# Antibody Fv edits against a Hippea MIP18 family-like protein

Target, a MIP18 family-like domain-containing protein from Hippea: MITKDVILDKLKEIYEPCAPIIDIVRMGMIEDIEIEDNNVKVFLILTTPNCPAKFKMIKTVEGKLREMDGIGNVEVIVLDKKWSPDKLSEEDKRRLGFI

Starting Fv, with heavy (HC) and light (LC) chains each numbered sequentially: VH: QVQLPESGPRLVKPSETLSLTCSVSGESESIDDSWLTWIRQHPGKGLEWIGNIQYSDIILYSPSLKTRLTISIDTSKNQFYLRLNSATAADTAVYYCARNTVEDDEELDTDEPEIVWGQGTTVTVSS VL: DIVMTQSPLSLPVTPGEPASISCRSSQSSPADDDDIMLDWYLQKPGQSPQLLIYLTSIRYSGVPDRFSGSGSGTYFTLKISRVEAEDVGVYYCMQYLFFRYTFGQGTKVEIK

Structure prediction before any mutation:
């Protein structure tokens, strides 16, 4: 059964290129996940304005989710929304040098 | 076309504050969505990252300069600032500002960056 | 803190011959990915730096195809298949990691 938690666990295998020790879920890059039947839509926020790796990130997320058994259609949507370090845990803020 | 003229005093006395302004022009959009960077180059030496600001409030400084360094932005003026306190001769350099943008052409499906550097301004710290 | 180490620091070349510049990052990545934000810049005498290669291997628009980049993990290479006179200057690698830029020391390429 494809659930939001199962999708999030899979996404934790993907690391942020600018901070490759912290996965994209812990980075707060996943704004929302919509699931209808086994079709999945992931709403993504990039940490860096005008990120040159946007297309590669979309492909990485799509590819990772398409590995899952029983997955239907996968769509990744990059939102025009500002990322903030406030999305990080206090520990991760320290690891990245924000505090 | 984006332009990044740097301005400020070219001669600074030791112990005084080095202050520079980068004026960002040519884009119709606000700079608060920008990735703006200060870089310097000492005479005959390589490039040194000083610090940057992203989204108008995510600021990081070079560890070696952090205790003397302030980077700030005024989005209403499209200006990006550098202040370096307690200047010494070791701060003599060409100072560049840079803006990273990505060409936002949905039809071409491209992520190619557009990095614009200012022309650089030489600051001399001398008595 | 990240250190980028370039080799060689000085590279005298004869026009028409190949050239190769390496860059090593002190920060290893635990993830195997090809999304490493590693750029190569050329600074010609008296000019601001200009972008040649981004994301390790992607040639910037207008850059001649004699330039190529490669690498993964902590080791990266810029190659010029046939050096031309206008290629003289200082080449820098630059990594964007942990929300900051780190430059290599530069490699001065000059005609011998």
């Amino acid at each position: 059964m494809i659930t939001k938690d199962v999708i999030l666990d899979k996404l934790k295998e993907i690391y942020e290129p600018c901070a490759p020790i912290i996965d994209i879920v812990r980075m707060g890059m996943i704004e929302d996940i919509e699931i209808e039947d086994n079709n999945v839509k992931v709403f993504l926020i990039l940490t860096t304005p005008n990120c040159p790796a946007k297309f590669k990130m979309i492909k990485t997320v799509e590819g990772k989710l398409r590995e899952m058994d029983g997955i239907g259609n996968v769509e990744v949507i990059v939102l025009d929304k500002k990322w903030s370090p406030d999305k990080l845990s206090e520990e991760d803020k320290r690891r990245l040098g924000f505090i | 076309q984006v332009q990044l003229p740097e301005s400020g005093p070219r001669l600074v006395k030791p112990s005084e504050t080095l202050s520079l302004t980068c004026s960002v022009s040519g884009e119709s959009e606000s700079i608060d969505d920008s990735w703006l960077t200060w870089i310097r180059q000492h005479p005959g030496k390589g490039l040194e990252w000083i610090g940057n600001i992203q989204y108008s409030d995510i600021i990081l400084y070079s560890p070696s300069l952090k205790t003397r360094l302030t980077i700030s932005i005024d989005t209403s003026k499209n200006q990006f600032y550098l202040r370096l306190n307690s200047a010494t001769a070791a701060d003599t350099a060409v100072y560049y500002c840079a803006r990273n943008t990505v060409e936002d052409d949905e039809e071409l499906d491209t992520d190619e960056p557009e990095i614009v550097w200012g022309q650089g301004t030489t600051v001399t710290v001398s008595s | 803190d990240i250190v980028m180490t370039q080799s060689p620091l000085s590279l005298p070349v004869t026009p028409g011959e190949p050239a190769s510049i390496s860059c090593r990052s002190s920060q290893s990545s635990p993830a195997d990915d090809d999304d490493i934000m590693l750029d190569w810049y050329l600074q010609k005498p008296g000019q601001s730096p200009q972008l040649l290669i981004y994301l390790t291997s992607i040639r910037y628009s207008g850059v001649p195809d004699r330039f190529s980049g490669s690498g993964s993990g902590t080791y990266f290479t810029l190659k010029i298949s046939r050096v031309e006179a206008e290629d003289v200057g200082v080449y820098y690698c630059m990594q964007y990691l942990f929300f900051r830029y780190t430059f290599g020391q530069g490699t001065k390429v000059e005609i011998k």

All structures and changes in binding described here are computed predictions, not measurements.

## Mutant 1: LC F98Y, LC F99M and LC R100V

In CDR-L3, LC F98 shares a backbone hydrogen bond with target C18 and lies against A19, I21 and L96. LC F99 contacts target C18, M27, T47, W83 and F98, while LC R100 hydrogen-bonds to the target L96 backbone. The modelled interface deteriorates. LC Y98 retains only I21, LC M99 reaches just L96 and F98, and LC V100 makes no lasting contact. The loop probably loses its fit against this hydrophobic patch, so the starting design remains the current lead.

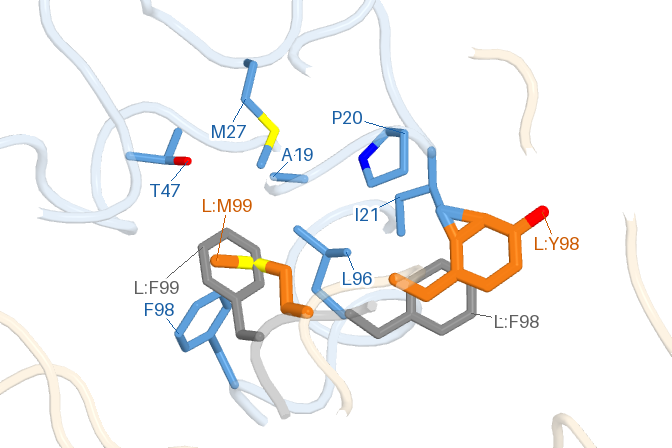
LC F99M and F98Y near target I21, M27, L96 and F98, with old side chains gray, new ones orange and target residues blue. Here and below, any dashes link polar atoms that lie close in one sampled model; the text counts only contacts that most of the models share.

## Mutant 2: HC V102T, LC P30L and LC L97D

HC V102 in CDR-H3 touches target N50, LC P30 in CDR-L1 touches P20, and LC L97 in CDR-L3 touches C18 and P20. The modelled interface is essentially unchanged, and the edits are dropped. HC T102 adds P52, while LC L30 meets Y15 and I21 and forms a backbone hydrogen bond with P20. LC D97 only grazes C18, so gains and losses may cancel.

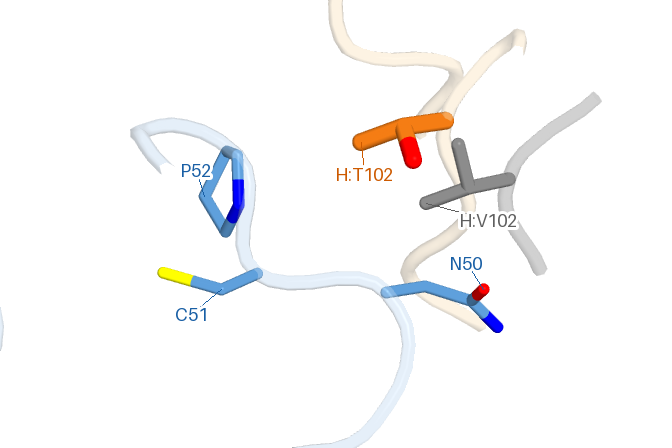
HC V102T beside target N50, C51 and P52.

## Mutant 3: HC D33S, LC L55I and LC F98L

HC D33 in CDR-H1 forms a salt bridge with target K82. LC L55 in CDR-L2 rests on A53 and K56, and LC F98 sits at the C18–I21 loop. Predicted stability holds steady, so the current lead stays. HC S33 loses the salt bridge, but HC D57 forms one with K82, perhaps compensating. LC I55 adds P52, and LC L98 keeps I21 and the C18 bond, which uses only backbone atoms.

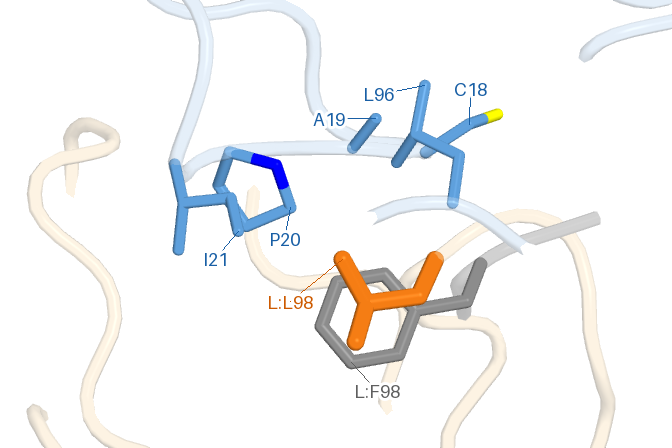
LC F98L near target C18, A19, I21 and L96.

## Mutant 4: HC L60G and LC L97G

HC L60 in CDR-H2 brushes target G97 and F98, while LC L97 covers C18 and P20. Removing both side chains has little effect on the modelled interface and is not carried forward. HC G60 makes no stable contact, and LC G97 only skims its former partners. Neither leucine appears essential.

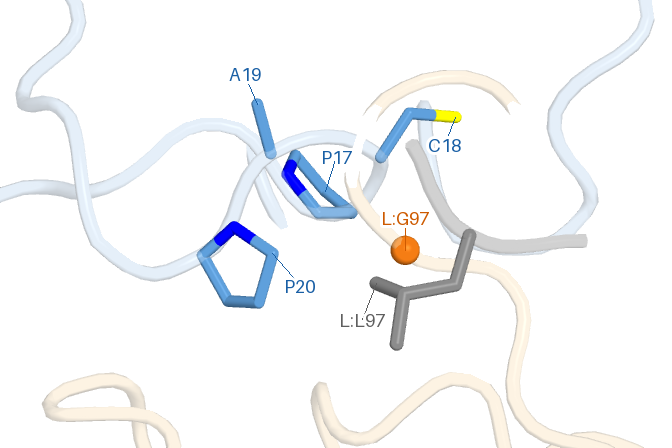
LC L97G beside target P17, C18, A19 and P20.

## Mutant 5: LC D35N, LC Y96R and LC F98L

LC D35 in CDR-L1 contacts target P17 and K56. In CDR-L3, LC Y96 touches C18 and hydrogen-bonds to T48, and LC F98 meets A19, I21 and L96. The complex is predicted to be about as stable as before, and the current lead stands. LC N35 keeps P17, LC R96 trades T48 for P52, and LC L98 retains A19, I21 and the C18 backbone bond. The tyrosine's hydrogen bond seems dispensable.

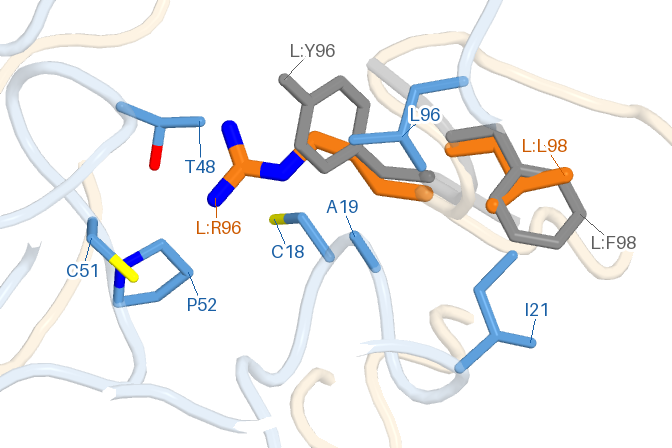
LC F98L and Y96R near target C18, I21, T48 and P52.

## Mutant 6: HC T110V, LC D32S and LC D33Y

HC T110 in CDR-H3 and LC D32 and D33 in CDR-L1 have no persistent target contacts. The edits are predicted to stabilize the complex, and this mutant becomes the current lead. LC Y33 now lies against target P17 and K56, HC V110 grazes F55, and LC S32 stays unengaged. A ring suits the nonpolar surfaces of proline and the lysine chain, which may explain the gain, although no edit is tested alone.

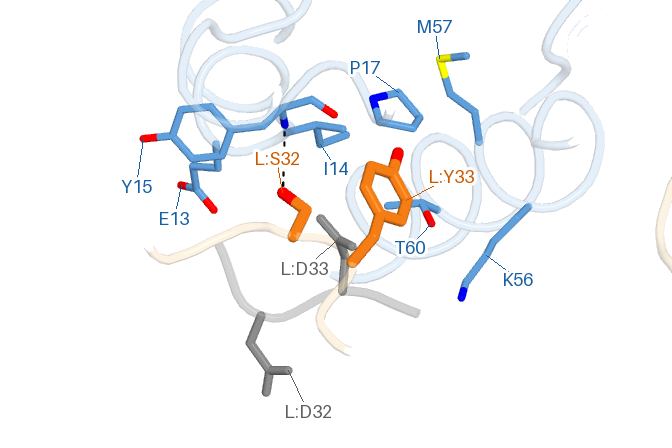
LC D33Y and D32S near target Y15, P17 and K56.

## Mutant 7: HC Y55F and LC S32H

HC Y55 in CDR-H2 hydrogen-bonds to the target L46 backbone and contacts P49 and K82, whereas LC S32 has no regular partner. The modelled interface neither improves nor deteriorates, so neither edit is kept. HC F55 loses the hydrogen bond but retains its packing and adds T48. LC H32 reaches I14, Y15 and T60 and bonds to the Y15 backbone, possibly offsetting the missing hydroxyl.

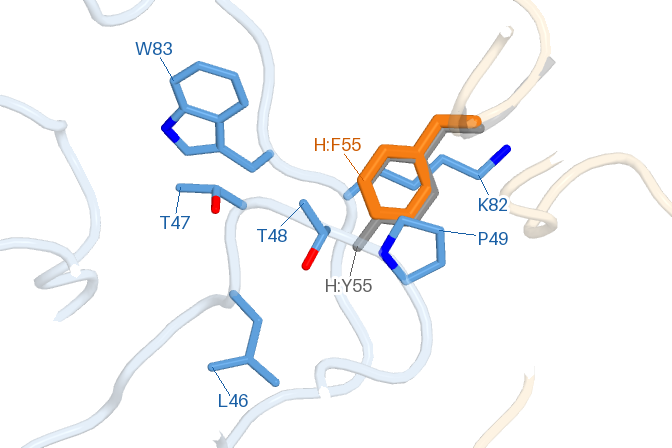
HC Y55F near target L46, T48, P49 and K82.

## Mutant 8: HC I58L and LC A31T

HC I58 in CDR-H2 nestles against target W83, P85 and F98, while LC A31 in CDR-L1 makes no sustained contact. Predicted stability is much the same, and the current lead is retained. HC L58 loses W83 but keeps the other two, and LC T31 remains free. Either aliphatic isomer apparently suits this hydrophobic site.

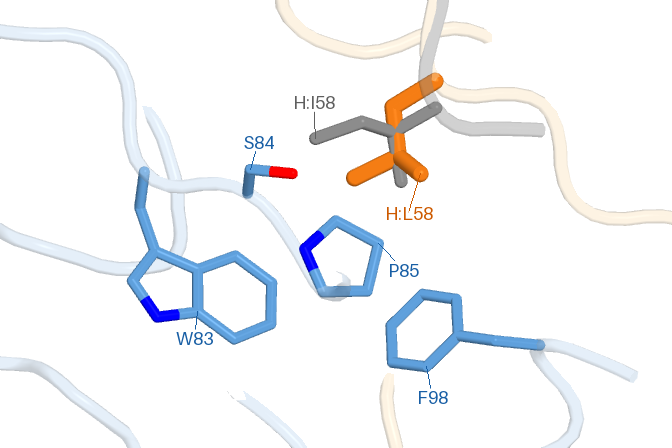
HC I58L beside target W83, P85 and F98.

## Mutant 9: HC D111A and LC Y33F

HC D111 in CDR-H3 forms a salt bridge with target K54, and LC Y33 touches P17 and K56. The modelled interface improves, making this mutant the current lead. HC A111 rests on P52 and F55, while HC D104 takes over the K54 salt bridge. LC F33 contacts I14, Y15, P17, M57 and T60. Together the edits seem to add nonpolar packing without sacrificing charge pairing.

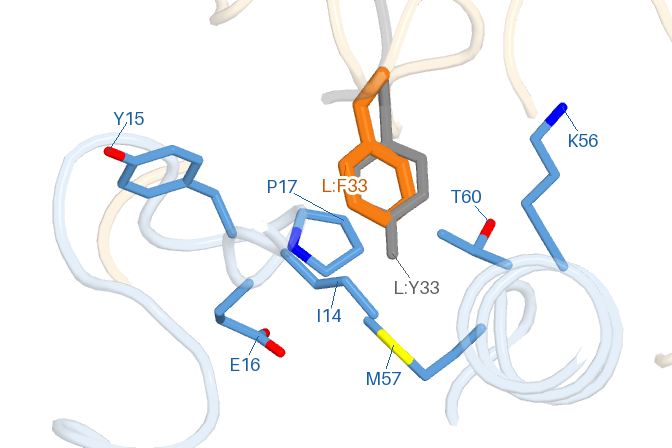
LC Y33F among target I14, Y15, P17, M57 and T60.

## Mutant 10: HC L60F, HC T101I and LC F99I

HC L60 touches target G97 and F98, and HC T101 in CDR-H3 grazes N50. LC F99 occupies the pocket lined by C18, M27, T47, W83 and F98. This combination is predicted to destabilize the complex severely and is discarded. HC F60 keeps F98, and HC I101 still only grazes N50. LC I99 bonds to the C18 backbone and touches A19, but loses the packing in the pocket. That loss is the likeliest cause, as a short, branched side chain cannot match the ring's reach.

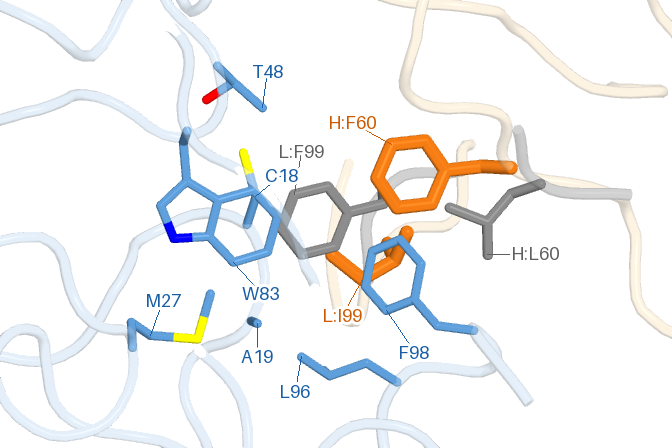
LC F99I and HC L60F near target C18, M27, W83 and F98.

## Mutant 11: HC D32W, HC Q54I and HC T101S

HC D32 in CDR-H1 lightly touches target K82, HC Q54 in CDR-H2 rests on P49, and HC T101 skims N50. No clear change appears in the modelled interface, so the current lead continues. HC W32 finds no lasting partner, while HC I54 and S101 reproduce the old contacts. A large ring presumably adds little when it has no surface to cover.

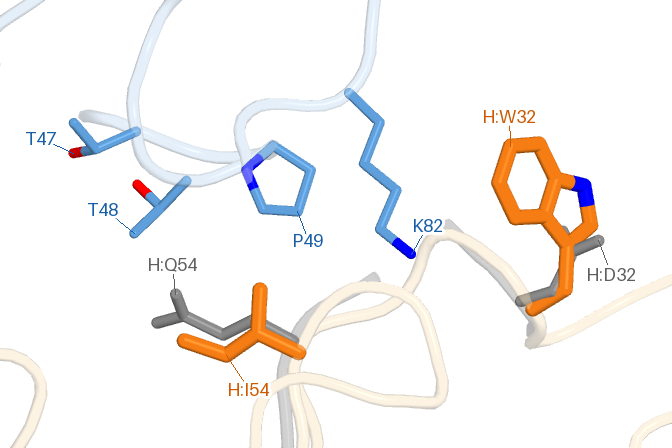
HC Q54I and D32W near target T48, P49 and K82.

## Mutant 12: HC T101Q and LC P30K

HC T101 makes marginal contact with target N50, and LC P30 lies against Y15 and P20. The pair is predicted to be neutral and is not adopted. HC Q101 stays marginal, and LC K30 keeps only Y15. Both positions probably lie at the tolerant rim of the interface.

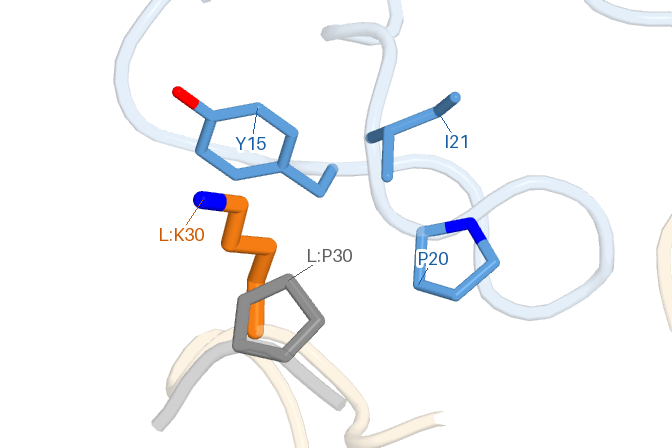
LC P30K beside target Y15, P20 and I21.

## Mutant 13: HC V102Y and LC F99G

HC V102 contacts target N50 and P52, while LC F99 fills the pocket around M27, W83 and F98. The modelled interface deteriorates sharply, and the mutant is set aside. HC Y102 keeps both partners, but LC G99 merely brushes C18 and L96, and HC Q54 and Y55 also lose contacts. The emptied pocket is the probable cause, consistent with mutants 1 and 10.

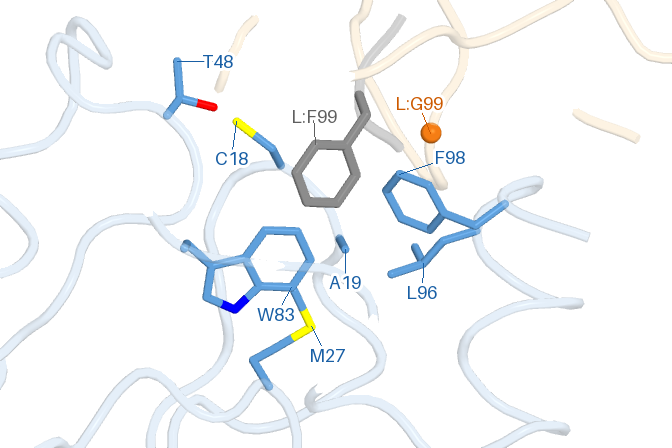
LC F99G near target C18, M27, W83 and F98.

## Mutant 14: HC V102N and LC L97F

HC V102 sits against target N50 and P52, and LC L97 against C18 and P20. Predicted stability stays level, leaving the current lead in place. HC N102 adds hydrogen bonds with N50, and LC F97 extends to P17. However, HC N100 loses its own bond to N50, so the polar contacts may be largely exchanged rather than gained.

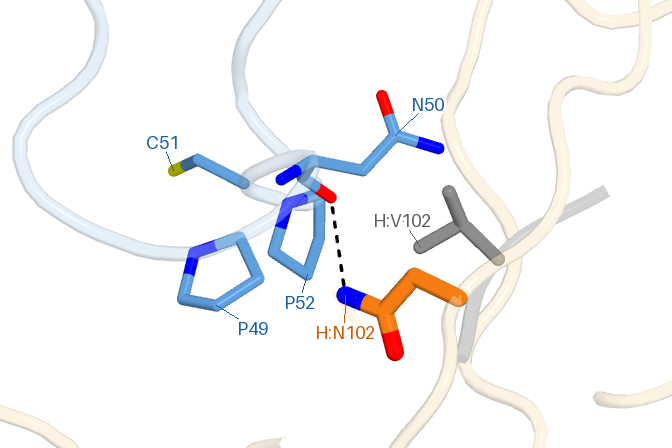
HC V102N beside target P49, N50 and P52.

## Mutant 15: LC Y96Q and LC F98Y

LC Y96 touches target C18 and hydrogen-bonds to T48. LC F98 bonds to the C18 backbone and covers A19, P20, I21 and L96. These edits are predicted to stabilize the complex and are carried into the current lead. LC Q96 hydrogen-bonds to N50, and LC Y98 preserves all the phenylalanine's contacts. HC W35 gains P49 and N50, and HC Q54 bonds to the T47 backbone. The slimmer glutamine may let this target loop settle against the HC, though the edits are not separated. LC F98Y also appears in mutant 1, suggesting that its effect depends on its neighbors.

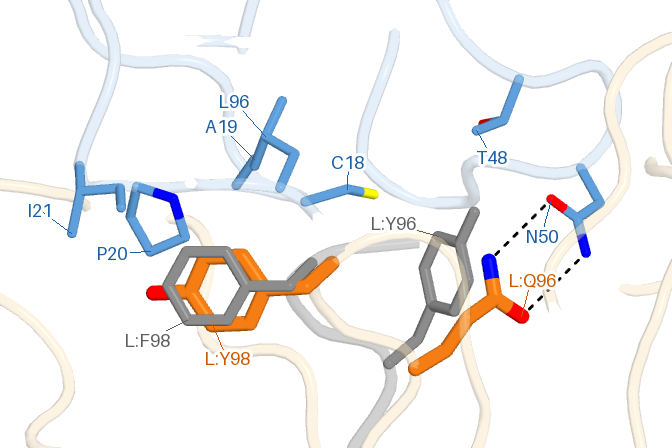
LC F98Y and Y96Q near target C18, I21, T48 and N50.

## Mutant 16: HC Q54H and HC P113I

HC Q54 bonds to the target T47 backbone and contacts T48 and P49, while HC P113 in CDR-H3 touches P52. The modelled interface is comparable, and the edits are not retained. HC H54 keeps P49 and hydrogen-bonds to N50 instead, and HC I113 still meets P52. Each apparently supplies a similar interaction to the one it replaces.

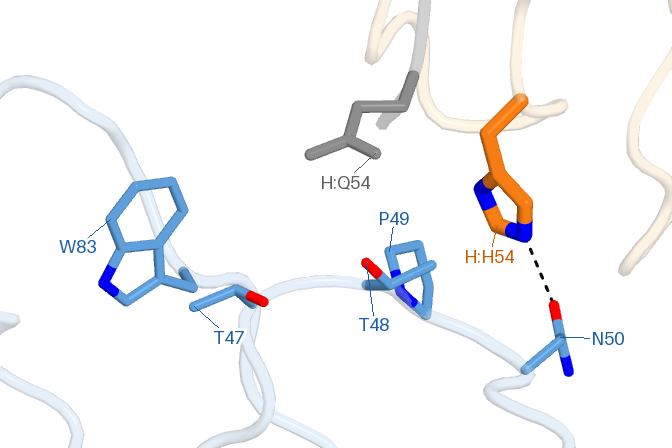
HC Q54H near target T47, P49 and N50.

## Final design and target preferences

The best design is mutant 15, which carries HC T110V and D111A with LC D32S, D33F, Y96Q and F98Y. Its modelled interface is confidently predicted and greatly improved over the start.

Final sequence: VH: QVQLPESGPRLVKPSETLSLTCSVSGESESIDDSWLTWIRQHPGKGLEWIGNIQYSDIILYSPSLKTRLTISIDTSKNQFYLRLNSATAADTAVYYCARNTVEDDEELDVAEPEIVWGQGTTVTVSS VL: DIVMTQSPLSLPVTPGEPASISCRSSQSSPASFDDIMLDWYLQKPGQSPQLLIYLTSIRYSGVPDRFSGSGSGTYFTLKISRVEAEDVGVYYCMQQLYFRYTFGQGTKVEIK

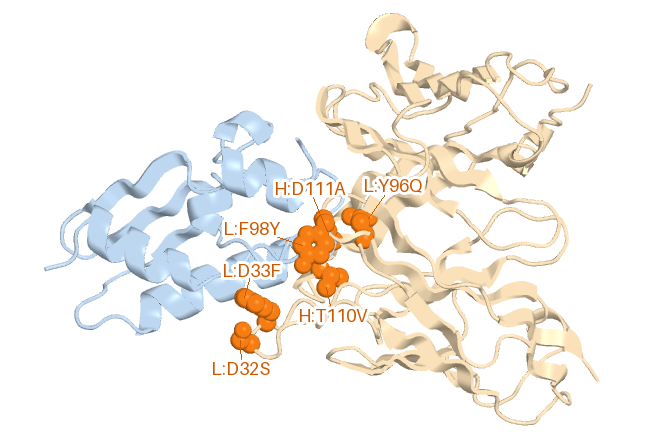
The final complex, with the target pale blue, the binder pale orange and side chains that differ from the start as orange spheres.

Above all, the predictions favor phenylalanine at LC 99, in the pocket formed by target M27, T47, W83 and F98. Methionine, isoleucine and glycine there each accompany predicted destabilization, though always alongside other edits. LC 98 suits an aromatic residue or leucine that covers I21 and keeps the backbone bond to C18.

Around the target's T47–P52 loop, the models favor packing from HC W35 and Y55, with hydrogen-bonding side chains at HC 54 and LC 96. They also favor an aromatic ring at LC 33 near Y15, alanine at HC 111 against P52 and F55, and an aliphatic residue at HC 58 by P85. Acidic partners for K54 and K82 recur, but the aspartate supplying them can vary.

Edits at LC 30, LC 97 and HC 101 bring no predicted gain, nor does bulk that misses the target. The changes to avoid are those that vacate the LC 99 pocket or loosen CDR-L3 around it.